# Mutations in a minibinder against flavin reductase

The surface that this binder covers on the Micromonospora flavin reductase is largely helical, with nonpolar side chains lying among polar and charged ones. The 64-residue minibinder meets it mainly through its strands. All structures and binding changes described here are computational predictions, not experimental observations.

Target sequence: MPDLAPAGEPVTACGGRLGRPHLPMRPLWRCRACGAEWPCQPARLSLLVEYRDDRVALLVYLATLMNEAGDQLAQLTAQPRVDLTDRFLTWARPR

Starting binder: QQIIRFKDEGKDKNGYIADKKGNEYTVIVLIRISPDDPKLKKKIFIFMKDNDVVSVSSKIVRLN

The two are predicted to dock like this:
């Protein structure tokens, strides 16, 4: 945070670097920050960092989100559920 | 068209199951409740093997 006593307008540090969190917008499952399909790449990176010591917990969590998204997207489009494994799980599996 | 939503009830159950060949799986059962209909529950079944998700399925259960 730069000094807040400039002659003109101060540089506010509040939220500058972080911006909006990359969280899913239900029921569309698009990222609230960037508009991409959730989980977007920044969300994936954040989750991998957060769960770096418990990959199993991450996979369980993502599986629950995948199930919720599958229901909501199918209801929204009035179409059968599609396989969301690559979108939600594949990138999080250990090598 | 109406979208049905479910909320986290906060109760999780873990269990173990073996198939006929002796392969062991961890099964995680999550229960969700609909705020729109308290008689509707959603059970989510997550089958784990070798620290990976093998299968995810769910079932909506109506009480009473």

At the outset, binder I46, M48 and V53 supply nonpolar contacts around target V60 and A63, while binder K42 and D52 form salt bridges with target D71 and R93, respectively. Each round mutates the best design so far and is judged against it.

## Round 1: K20->I and I44->V

Binder K20, in a loop, has no stable target contact, and I44, on strand 4, grazes target N67. In this model, the pair appears to leave the binder far worse at binding the target. No reliable pose emerges to explain why, and both mutations are dropped.

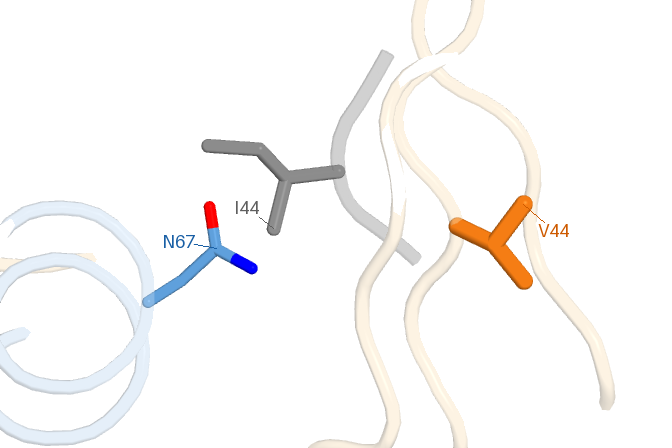
I44->V beside target N67, overlaid on the earlier pose, with the old side chain gray, the new one orange and the target blue. These views use one predicted model apiece and draw its polar contacts as dashes; the text follows the consensus of the predictions, so the two can differ.

## Round 2: L30->V and N51->D

Binder L30, on strand 3, rests on target T64, and loop residue N51 on target V56. Relative to the best design so far, predicted binding improves, and both mutations are kept. The smaller valine and the charged aspartate retain the same partners, while binder V56 loses target A63. These contacts do not explain the gain.

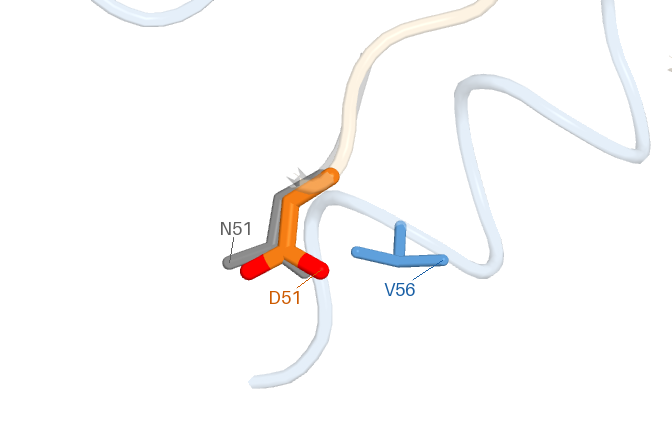
N51->D beside target V56.

## Round 3: V56->A

Binder V56, on strand 5, lies against target M66. The mutation is worth a look, because it is predicted to impair binding. Alanine only brushes target A63 and M66, and the pose shifts, parting binder I3 from target L76. A lone methyl group is probably too short to pack here, so valine stays.

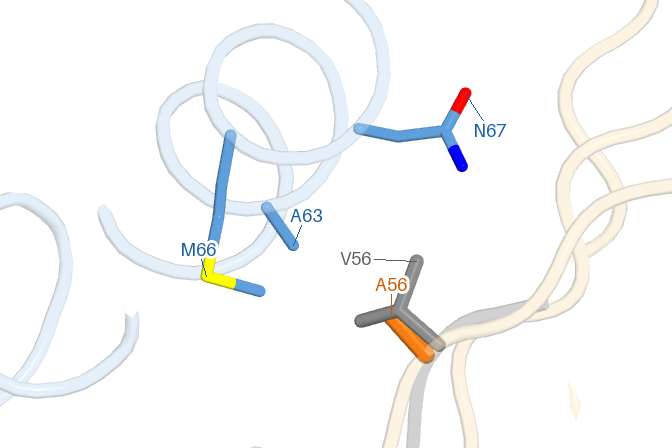
Binder V56->A with target A63, M66 and N67.

## Round 4: S34->D and I44->V

Binder loop residue S34 has no lasting target contact, while I44 now sits against target T64 and N67. This variant is expected to be far better able to bind, and it is carried forward.

V44 keeps both partners and D34 finds none, but the pose shifts. On strand 1, binder I4 gains target A57 and V60, and F6 gains target Y51. Binder I3 releases target P27 and L76, and binder V30 eases off target T64. The new nonpolar packing plausibly drives the gain. Neither mutation can be credited alone, particularly as I44->V also appears in the rejected pair of round 1.

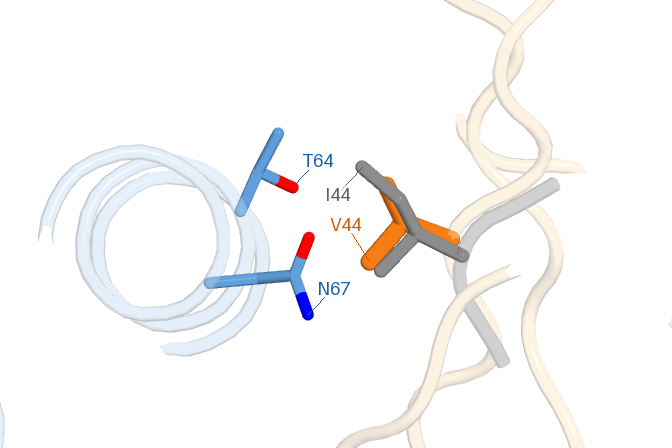
I44->V with target T64 and N67.

## Round 5: E9->T and V30->W

Binder loop residue E9 touches target L23 and forms a salt bridge with R26; binder V30 skims target V60 and T64. In this model, the pair appears to make binding far worse, and it is discarded. T9 loses its partners, and although W30 packs against target V60 and T64, the pose shifts and binder I4 and F6 leave V60. Lost charge, added bulk or both may unseat strand 1.

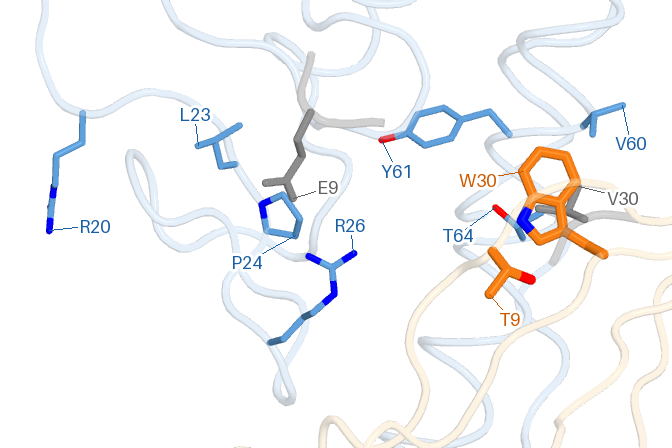
V30->W and E9->T with target residues including L23, R26, V60 and T64.

## Round 6: R32->M and D51->N

Binder R32, on strand 3, contacts target T64 and pairs with E68, close to the like-charged target R26. Binder D51 touches target V56. Predicted binding deteriorates sharply, and neither mutation is kept. N51 retains its contact, but M32 scarcely reaches T64, and binder I4 and F6 lose packing as the pose shifts. Either charge could matter, since D51->N also undoes part of round 2.

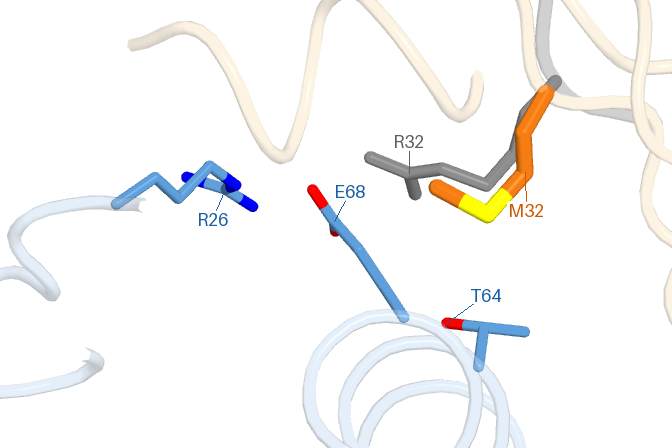
R32->M with target R26, T64 and E68.

## Round 7: I4->F and F6->R

On strand 1, binder I4 covers target A57 and V60, and F6 covers target Y51, V60 and Y61. The pair merits attention because it greatly impairs modelled binding, and it is set aside. F4 merely grazes target R26, while R6 lies against Y61 and hydrogen-bonds to it. Binder K7 and D8 lose their hydrogen bonds to the two tyrosines. This nonpolar and aromatic patch probably suits the original shapes better than a larger ring beside a charge.

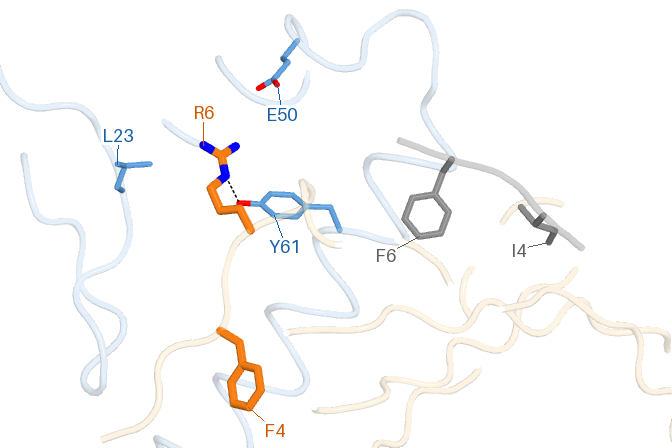
F6->R and I4->F with target L23, E50 and Y61, the old binder overlaid on the new pose.

## Round 8: K7->L and D8->L

Further along strand 1, binder K7 makes a backbone hydrogen bond to target Y51, and D8 touches and hydrogen-bonds to target Y61. The variant is expected to be far less able to bind, and it is rejected. Neither leucine holds a contact, and binder I4 and F6 lose packing. Leucine's side chain cannot hydrogen-bond, which may explain the loss at position 8; the effect on the backbone bond is presumably indirect.

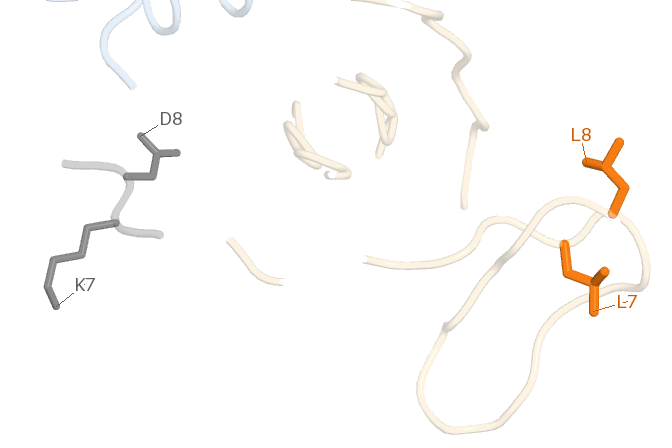
K7->L and D8->L, the old binder overlaid on the new pose.

## Round 9: R32->P

Binder R32 lies against target T64 and bridges to E68. In this model, proline appears to leave the binder far worse at binding, so arginine stays. No dependable pose is found. Proline lacks a backbone amide hydrogen and may distort strand 3.

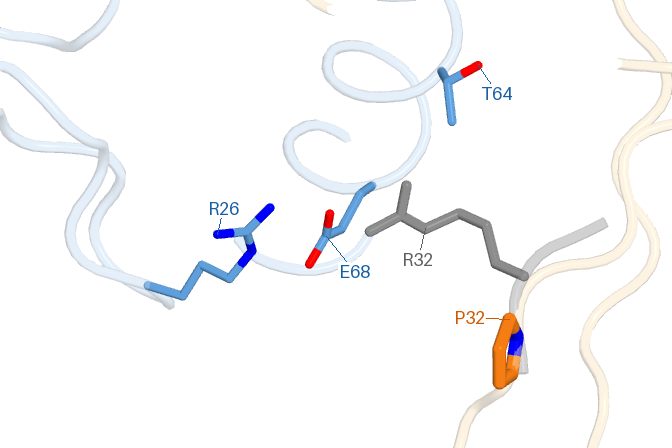
R32->P overlaid on the earlier pose, with target R26, T64 and E68.

## Round 10: F6->I and K42->N

Binder F6 sits among target Y51, V60 and Y61, while K42, on strand 4, hydrogen-bonds to target N67 and pairs with D71. Relative to the best design so far, computed binding deteriorates greatly, and the pair is dropped. I6 has no stable contact, binder I4 and K7 lose theirs, and N42 only brushes N67. The aromatic ring, the long charged lysine or both are probably needed.

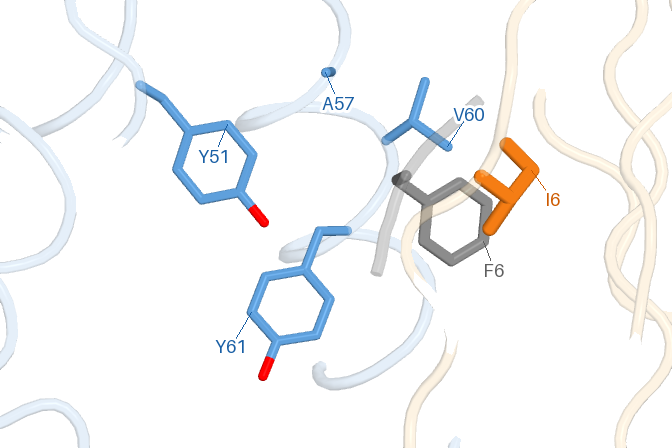
F6->I with target Y51, A57, V60 and Y61.

## Round 11: K7->M and E9->Q

Binder K7 has its backbone bond to target Y51, and E9 engages target L23 and R26. The pair is worth a look, because it is predicted to impair binding severely; it is not kept. Neither new residue holds the target, and binder I4 and F6 lose packing. Glutamine preserves glutamate's size but not its charge, which suggests a role for the salt bridge, although K7->M may contribute.

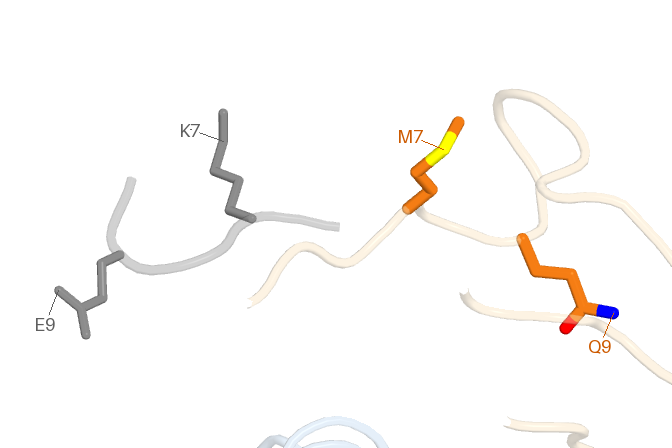
E9->Q and K7->M, the old binder overlaid on the new pose.

## Round 12: D8->A and R32->P

Binder D8 hydrogen-bonds to target Y61, and R32 contacts target T64 and E68. The variant is expected to be far less able to bind, and it is discarded. The binder adopts a different pose, with A8 on target V56 and A57 and P32 without a steady partner. Given round 9, proline alone could account for the decline.

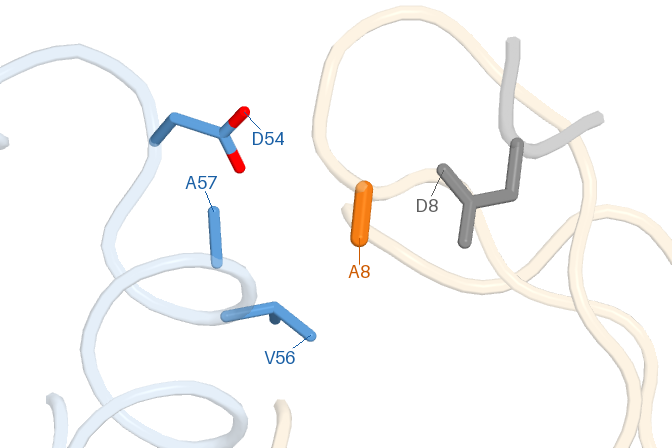
D8->A with target D54, V56 and A57, the old binder overlaid on the new pose.

## Round 13: K7->E and V30->N

Binder K7 makes its backbone bond to target Y51, while V30 lightly touches target V60 and T64. In this model, the pair appears to make binding far worse, and it is rejected. E7 loses the bond and N30 settles on T64. In the shifted pose, binder I3 and M48 gain target L76 and V60, respectively, while binder I4 and F6 lose packing. That seems a poor exchange, though either mutation could cause it.

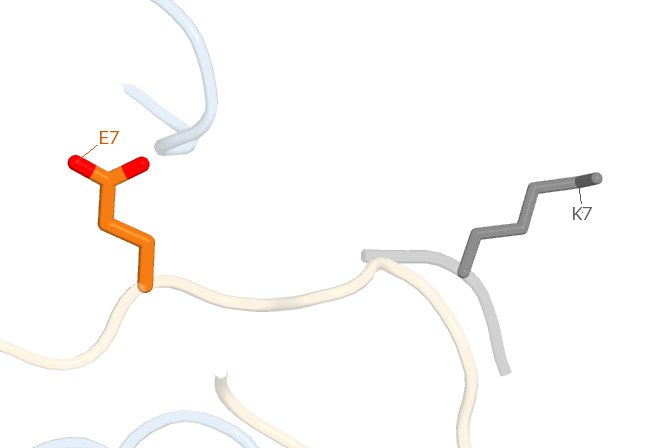
K7->E, the old binder overlaid on the new pose.

## Round 14: S55->A

Binder S55, on strand 5, has no stable target contact. Relative to the best design so far, predicted binding improves, and alanine is kept. It has no steady partner either, so the effect is presumably indirect. Binder I4 gains target V56 and binder V27 gains target V60, while binder M48 and I28 give up those respective contacts. The bridge from binder R32 to target E68 also goes, suggesting that it is dispensable.

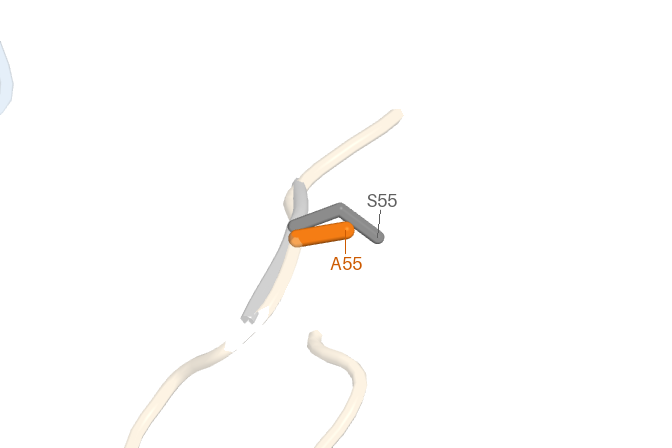
S55->A, with no target residue near enough to draw.

## Round 15: E9->D and K42->Q

Binder E9 now touches target L23 and pairs with the target's R26 and R32; binder K42 holds target N67 and D71. The pair merits attention because it greatly impairs modelled binding, and it is dropped. D9 has no lasting contact, and Q42 only grazes its partners. The pose shifts, restoring the bridge to target E68 but costing binder I4 and F6 packing. Aspartate keeps the charge, so reach may matter at position 9, though the lost lysine confounds this reading.

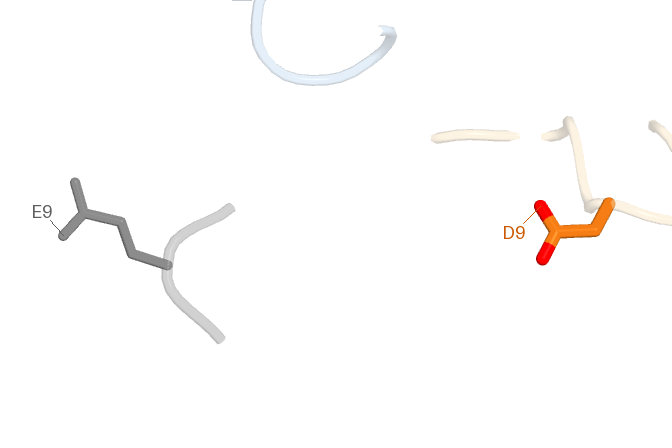
E9->D, the old binder overlaid on the new pose.

## Round 16: F6->L and D52->W

Binder F6 contacts target Y51, V60 and Y61, and D52, on strand 5, pairs with target R93. The variant is expected to be far less able to bind, and it is not kept. W52 spreads over target L59, L89, R93 and P94 but cannot form the salt bridge. As the pose shifts, binder L6 and I4 lose the target. The added packing apparently fails to compensate.

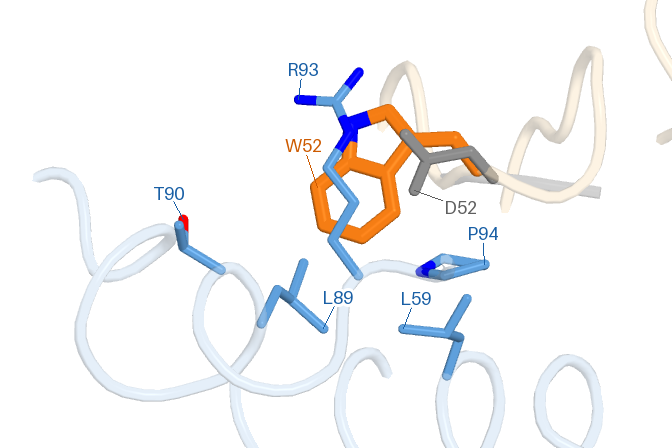
D52->W with target L59, L89, T90, R93 and P94.

## The final design and what the target favors

The best design overall comes from round 14 and carries L30->V, S34->D, I44->V, N51->D and S55->A. It is predicted to bind far better than the start, with a confidently modelled interface.

Final binder: QQIIRFKDEGKDKNGYIADKKGNEYTVIVVIRIDPDDPKLKKKVFIFMKDDDVVAVSSKIVRLN

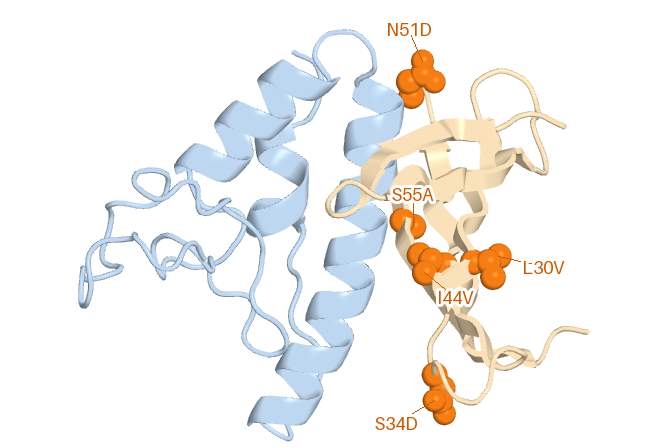
The final complex, with the target pale blue, the binder pale orange and side chains that differ from the start as orange spheres.

The predictions favor a binder that seats strand 1 on the target patch around Y51, V60 and Y61. Here that means a branched nonpolar I4, an aromatic F6, a backbone hydrogen bond at K7, D8 against target Y61, and a long acidic E9 reaching the target's arginines. These positions are mutated only in pairs, so their individual roles remain inferences.

Elsewhere, the favored design places nonpolar V27, V44, I46, V53 and V56 along the target's helical surface from L59 to N67. Binder K42 and D52 supply charges opposite target D71 and R93, and binder K42 and S58 hydrogen-bond to target N67.

The predictions disfavor proline at binder position 32, alanine at 56, and combinations that gain local packing while displacing I4 and F6. They can also favor small changes without direct target contact, such as S55->A, so a mutation is best judged by how the whole binder sits afterwards.